# Nanobody substitutions against transmembrane protein 256

Target, transmembrane protein 256: MAAVVFRRVAGLSGALAVGLGAYGAHGFRRSDRDEYLKELFETANKYHFLHSLALLGVPHCRKPLLAGSLLTSGMVMFCGALYYQAVTGDPVFTRAAPFGGTMLIVGWAAMAL

Starting nanobody, numbered sequentially along the chain: QVQLQESGGGLVQAGGSLRLSCAVSGSISYGDILDWYRQAPGKQRELVASLYHGSYTDYADSVKGRFTITRDNAKNTVYLQMNSLKPEDTAVYYCHALKFPGKPPVIGYDYWGQGTQVTVSS

Every structure and effect on binding described here comes from computation, not experiment.

1. When L98D and V106L are introduced, the predicted complex is weaker. Both sit in the binder's CDR3, where Leu98 grazes the target's Arg95 and Val106 rests against its Tyr47, Phe78 and Gly101. The mutant has no reliable pose, so we cannot tell whether the new charge or the longer side chain is responsible. The starting design remains the running best.

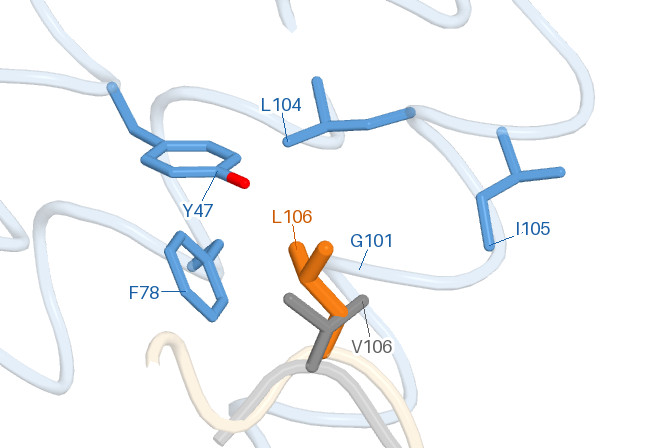
V106L beside the target's Tyr47, Phe78 and Gly101, with the old side chain gray, the new one orange and target residues blue. Here and below, any dashes link polar atoms that lie close in one sampled model; the text goes by what most predictions agree on, which may be fewer bonds.

2. With Y56F and V106A, predicted binding goes down. The binder's Tyr56, in CDR2, lies against the target's Pro91, and phenylalanine keeps the ring but drops the hydroxyl. Alanine at 106 offers less surface to the target's Tyr47 and Phe78, a possible cost, though the mutant cannot be placed with confidence.

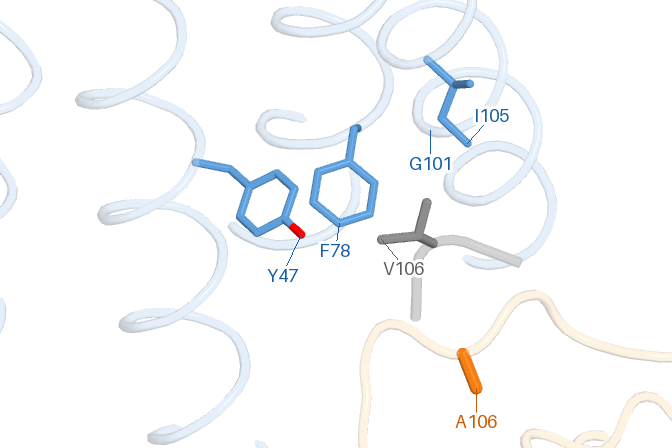
V106A laid onto the earlier pose, near the target's Tyr47, Phe78 and Gly101.

3. The computed binding verdict for P105R and G108A is an improvement. In CDR3, Pro105 sits against the target's Phe78 and Leu82, whereas arginine hydrogen-bonds to its Tyr36. Alanine's methyl group turns a glancing contact with the target's Pro98 into real packing, and the binder's His53 now leans on the target's Gln85. Either substitution could be helping, and both enter the running best.

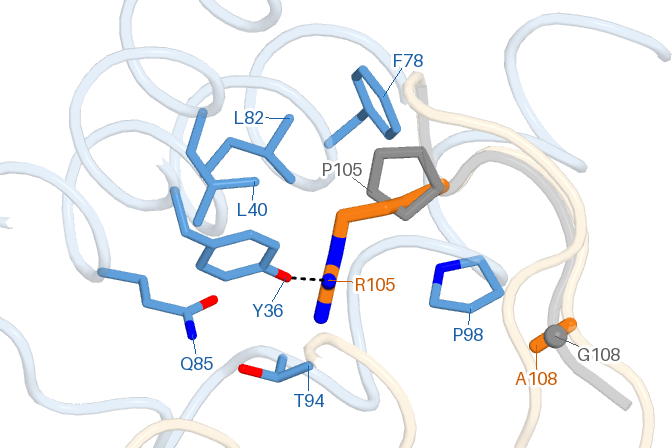
P105R and G108A among the target's Tyr36, Phe78, Leu82 and Pro98.

4. The modelled interface after Y30M, D35K and Y56W is much less stable. In the running best, CDR1's Tyr30 hydrogen-bonds to the target's Asp34, Asp35 forms a salt bridge with its Arg95, and Tyr56 contacts its Asp90 and Pro91. No dependable pose emerges. Putting a positive lysine opposite Arg95 is the natural suspect, but the substitutions are not tested separately.

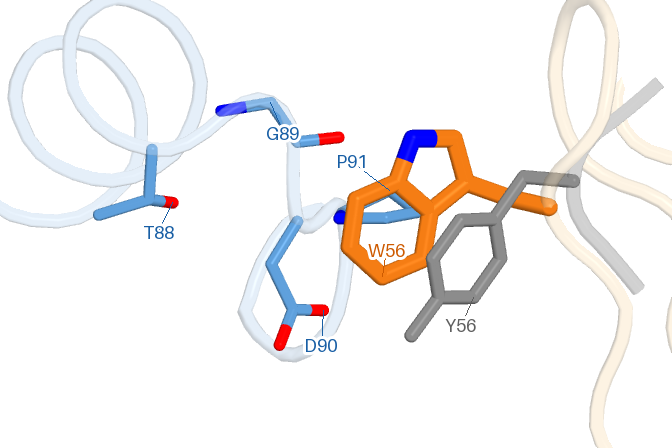
Y56W laid onto the earlier pose, beside the target's Gly89, Asp90 and Pro91.

5. Incorporating Y52P and Y56N is expected to reduce affinity sharply. Both CDR2 tyrosines press on the target's Pro91, and Tyr52 also hydrogen-bonds to its Arg95. Aromatic rings make good partners for proline, so removing both probably strips away useful packing, although the mutant's position is too uncertain to show it.

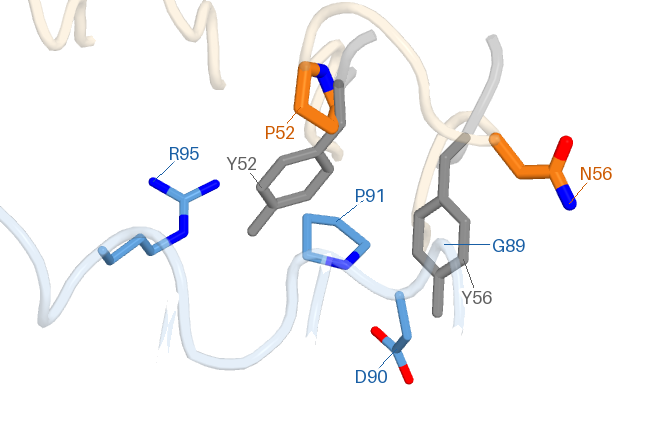
Y52P and Y56N around the target's Asp90, Pro91 and Arg95.

6. When G31A, K103I and A108E are introduced, the predicted complex is far weaker. The binder's Gly31 only brushes the target's Tyr36, and Lys103 skims its Glu39 and Thr43. Ala108 lies on the target's Pro98, a nonpolar surface that may suit glutamate poorly. Without a trustworthy pose, that remains a guess.

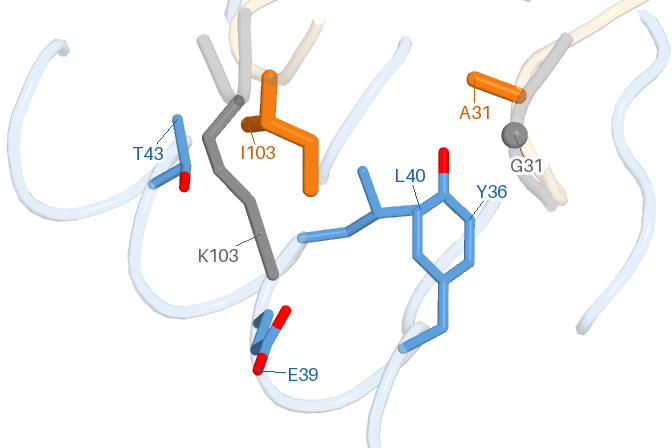
G31A and K103I near the target's Tyr36, Glu39 and Thr43.

7. With L98F and P104A, predicted binding goes up. Where the binder's Leu98 only grazes the target's Arg95, phenylalanine settles against both Arg95 and Pro98 of the target. Alanine at 104 keeps proline's contact with the target's Tyr47. The larger ring is a plausible source of the gain, though smaller shifts elsewhere may contribute. Both substitutions carry forward.

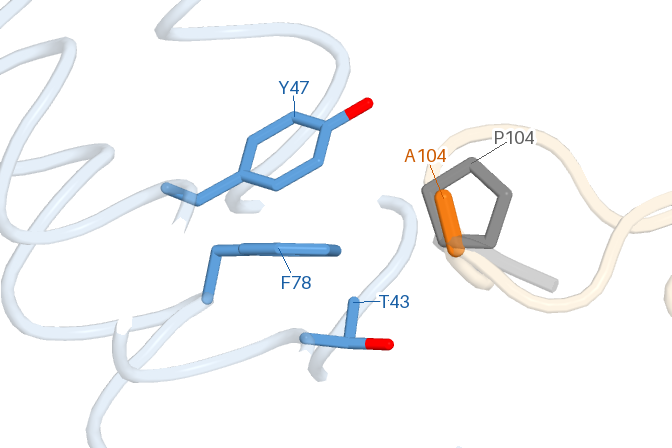
P104A beside the target's Thr43, Tyr47 and Phe78.

8. The computed verdict for I33R and I107T is much worse binding. CDR1's Ile33 nestles against the target's Thr94 and Arg95, while CDR3's Ile107 lightly touches its Pro98 and Ile105. Arginine would bring like charges together, and threonine would make a greasy position more polar. Neither effect can be checked, because the mutant finds no convincing pose.

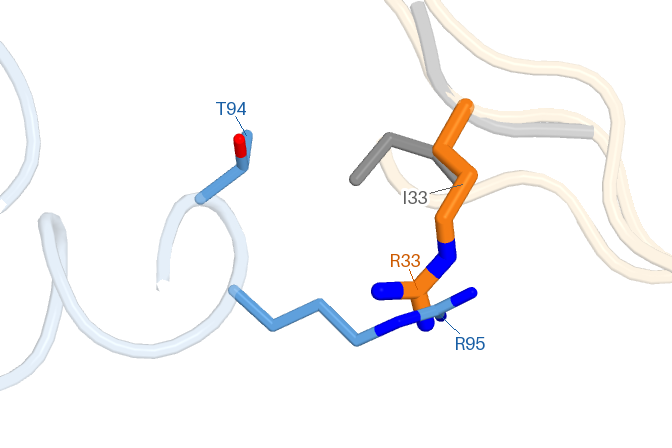
I33R laid onto the earlier pose, next to the target's Thr94 and Arg95.

9. The modelled interface after Y30F and Y52F is far less stable. Each substitution removes just a hydroxyl. The rings stay on the target's Tyr36 and Pro91 respectively, but the hydrogen bonds to its Asp34 and Arg95 disappear, along with some packing by the binder's His53 and Arg105. This suggests that at least one of those hydroxyls matters.

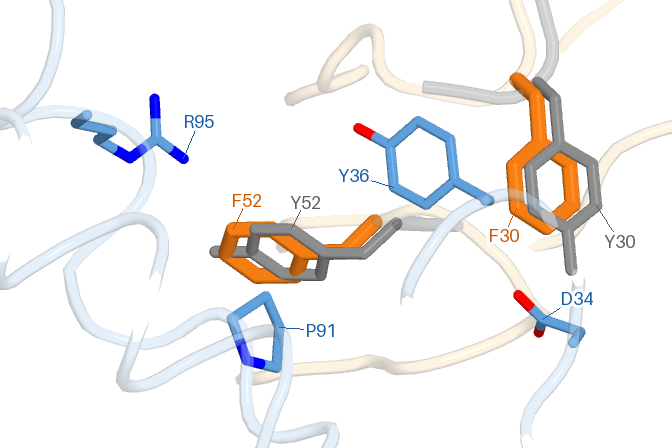
Y30F and Y52F with the target's Asp34, Tyr36, Pro91 and Arg95.

10. Incorporating G31R and V106P is expected to cut affinity heavily. A bulky, charged residue replaces the binder's glycine near the target's Tyr36, and proline replaces the valine on its Tyr47, Phe78 and Gly101. Both restrict the backbone and could reshape their loops, but the prediction yields no firm arrangement to inspect.

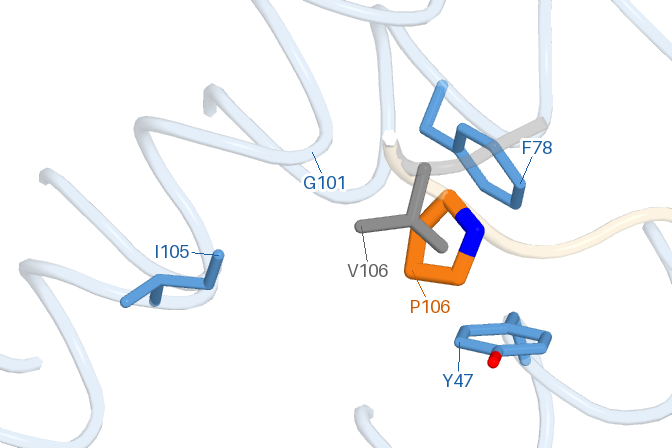
V106P facing the target's Tyr47, Phe78 and Gly101.

11. When D35W, R105G and V106N are introduced, the predicted complex is much weaker. Tryptophan cannot replace Asp35's salt bridge to the target's Arg95, glycine has no side chain to reach its Tyr36, and asparagine puts a polar amide on Val106's largely nonpolar patch. Any of these might explain the loss, and the pose is unresolved.

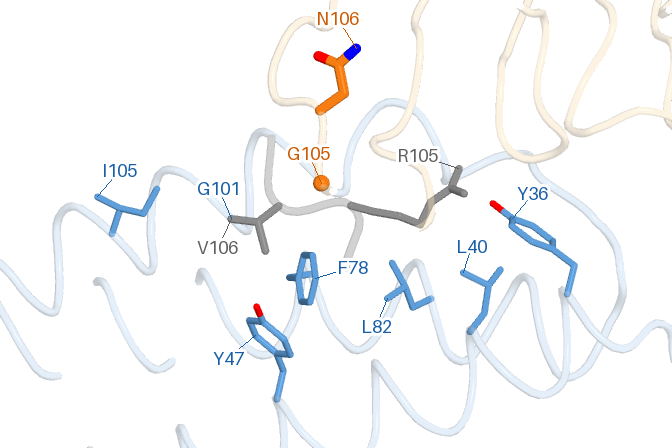
R105G and V106N laid onto the earlier pose, near the target's Tyr36, Tyr47, Phe78 and Leu82.

12. With Y52L and Y56I, predicted binding drops steeply. These replacements are hydrophobic, but they lack flat rings to lay against the target's Pro91, and leucine cannot hydrogen-bond to its Arg95. The mutant has no credible pose. Together with mutant 5, it suggests that this CDR2 pair needs more than generic nonpolar contact.

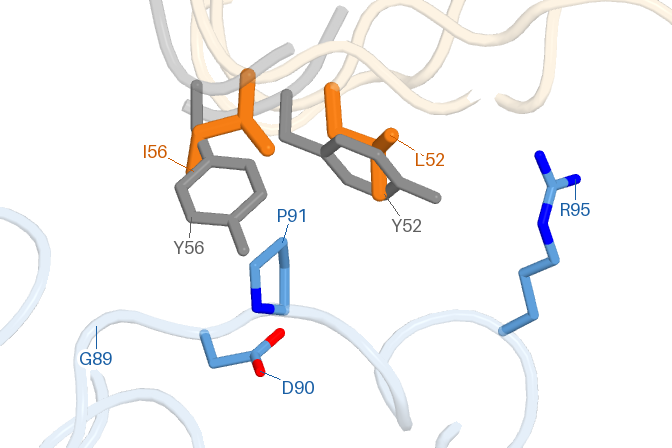
Y52L and Y56I around the target's Asp90, Pro91 and Arg95.

13. The computed verdict for D35F and S50R is far worse binding. The binder's Asp35 and Ser50 both hold the target's Arg95, through a salt bridge and a hydrogen bond respectively. The mutant removes the negative charge and adds a positive one. Repulsion and crowding are reasonable inferences, though no reliable structure is available to support them.

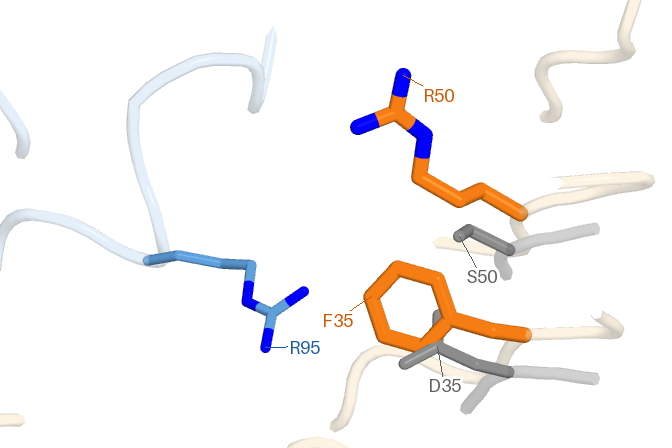
D35F and S50R beside the target's Arg95.

14. The modelled interface after Y56K and V106Y is much less stable. The binder's Lys56 keeps contact with the target's Pro91 and hydrogen-bonds to its Gly89 backbone, but no longer covers Asp90. Tyr106 still meets the target's Tyr47 and Phe78 while losing Gly101, perhaps because it is too large to sit as valine does. The new hydrogen bond, and another from the binder's Arg105 to the target's Gln85, apparently fail to compensate.

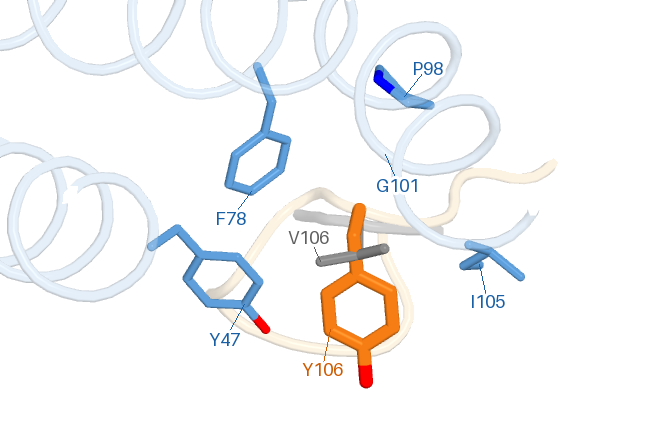
V106Y among the target's Tyr47, Phe78 and Gly101.

15. Incorporating I33Y, Y52S and K103N is expected to lower affinity greatly. The binder's Tyr33 gains a hydrogen bond to the target's Pro91 backbone but gives up isoleucine's contact with Thr94. Ser52 hardly reaches Pro91 and loses the bond to the target's Arg95, while Asn103 forfeits the salt bridge that Lys103 now makes with its Glu39. The binder's His53 also leaves the target's Gln85. These losses seem to outweigh the gains.

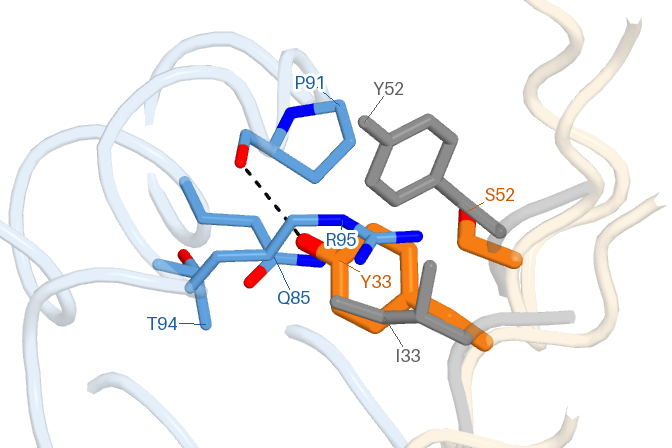
I33Y and Y52S near the target's Pro91, Thr94 and Arg95.

16. When Y30E, Y56W and P101A are introduced, the predicted complex is tighter. The binder's Trp56 spreads across the target's Gly89, Asp90 and Pro91, a wider footprint than tyrosine's. Glu30 stays on the target's Tyr36 but lets go of Asp34, which the binder's His53 now hydrogen-bonds in place of Gln85. Binder position 101 makes no lasting contact before or after. The broader ring may help, and its success in this company points to the other substitutions as the trouble in mutant 4. All three join the running best.

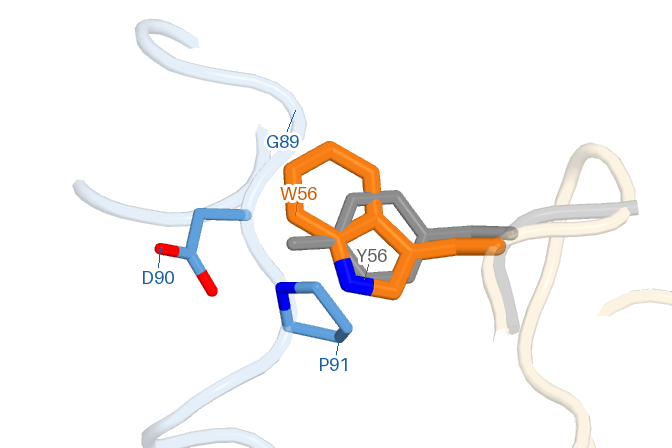
Y56W over the target's Gly89, Asp90 and Pro91.

17. With Y52Q and I107L, predicted binding goes down. The binder's Leu107 gains packing on the target's Ile105. Gln52 still touches the target's Pro91 but, although polar, does not reproduce tyrosine's hydrogen bond to Arg95. As in mutants 9 and 15, losing that bond accompanies a poorer result, which suggests that both reach and chemistry matter here.

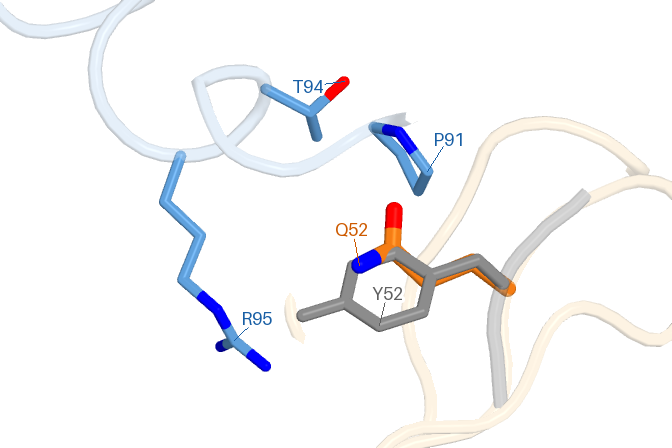
Y52Q beside the target's Pro91, Thr94 and Arg95.

18. The computed verdict for A104D and R105Q is improved binding. The binder's Ala104 simply rests on the target's Tyr47. Aspartate keeps that contact, hydrogen-bonds to the same tyrosine, packs against Thr43 and forms a salt bridge with Lys46. Gln105 retains the hydrogen bond to the target's Tyr36 while shedding arginine's contacts with Gln85 and Leu40. The aspartate's new partners offer the likeliest explanation, and both substitutions are kept.

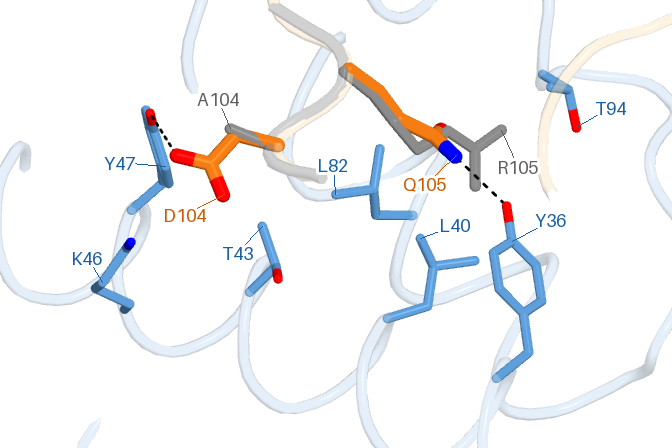
A104D and R105Q with the target's Tyr36, Thr43, Lys46 and Tyr47.

19. The modelled interface after I33M, F100L and A108M is far less stable. The binder's Ile33, Phe100 and Ala108 together cover the target's Thr94, Arg95 and Pro98. All the replacements are nonpolar, so a mismatch in shape seems likelier than one in polarity, though the mutant gives no clear pose.

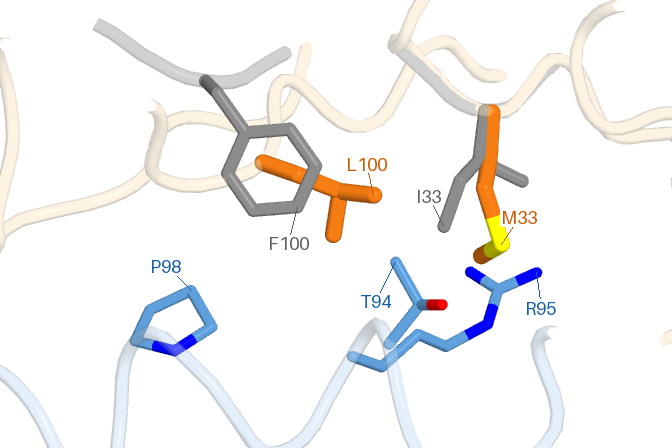
I33M and F100L laid onto the earlier pose, near the target's Thr94, Arg95 and Pro98.

The best design overall is mutant 18, which carries Y30E, Y56W, L98F, P101A, P104D, P105Q and G108A relative to the start. It is predicted to bind far better than the starting nanobody, with a confidently modelled interface.

Final sequence: QVQLQESGGGLVQAGGSLRLSCAVSGSISEGDILDWYRQAPGKQRELVASLYHGSWTDYADSVKGRFTITRDNAKNTVYLQMNSLKPEDTAVYYCHAFKFAGKDQVIAYDYWGQGTQVTVSS

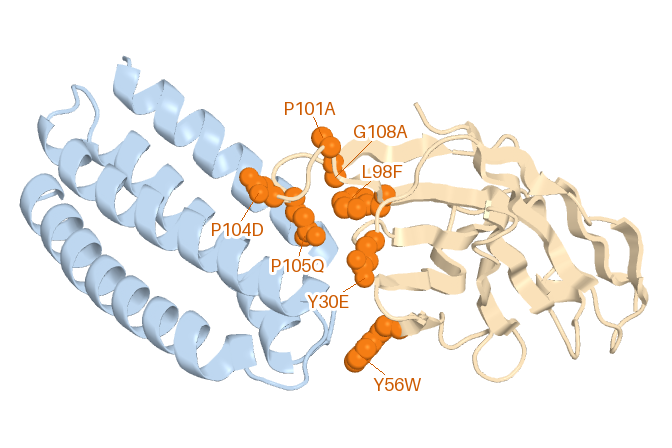
The final complex, with the target pale blue, the binder pale orange and side chains that differ from the start shown as orange spheres.

So what does this target want? Substitutions always came in groups, so individual preferences are inferences. The predictions favor surrounding the target's Arg95 with an acidic residue at binder position 35, hydrogen-bonding partners at Ser50 and Tyr52, and nonpolar packing from Ile33 and Phe98. They also favor broad aromatic cover for the target's loop from Gly89 to Pro91, supplied by Tyr52 and Trp56.

Along the target's helices, the favored binder places Phe98, Phe100 and a small Ala108 against Pro98, and a compact, branched Val106 against Tyr47, Phe78 and Gly101. An aspartate at binder position 104 suits the target's Lys46 and Tyr47, and a hydrogen-bonding side chain at 105 suits its Tyr36. Binder position 30 can do without tyrosine, at least when His53 takes over the bond to the target's Asp34.

The predictions argue against adding positive charge beside the target's Arg95, removing the aromatic rings from CDR2, or replacing the binder's Ile33, Asp35, Tyr52 or Val106. Every mutant that altered one of those four residues fared worse, even when the replacement was chemically similar.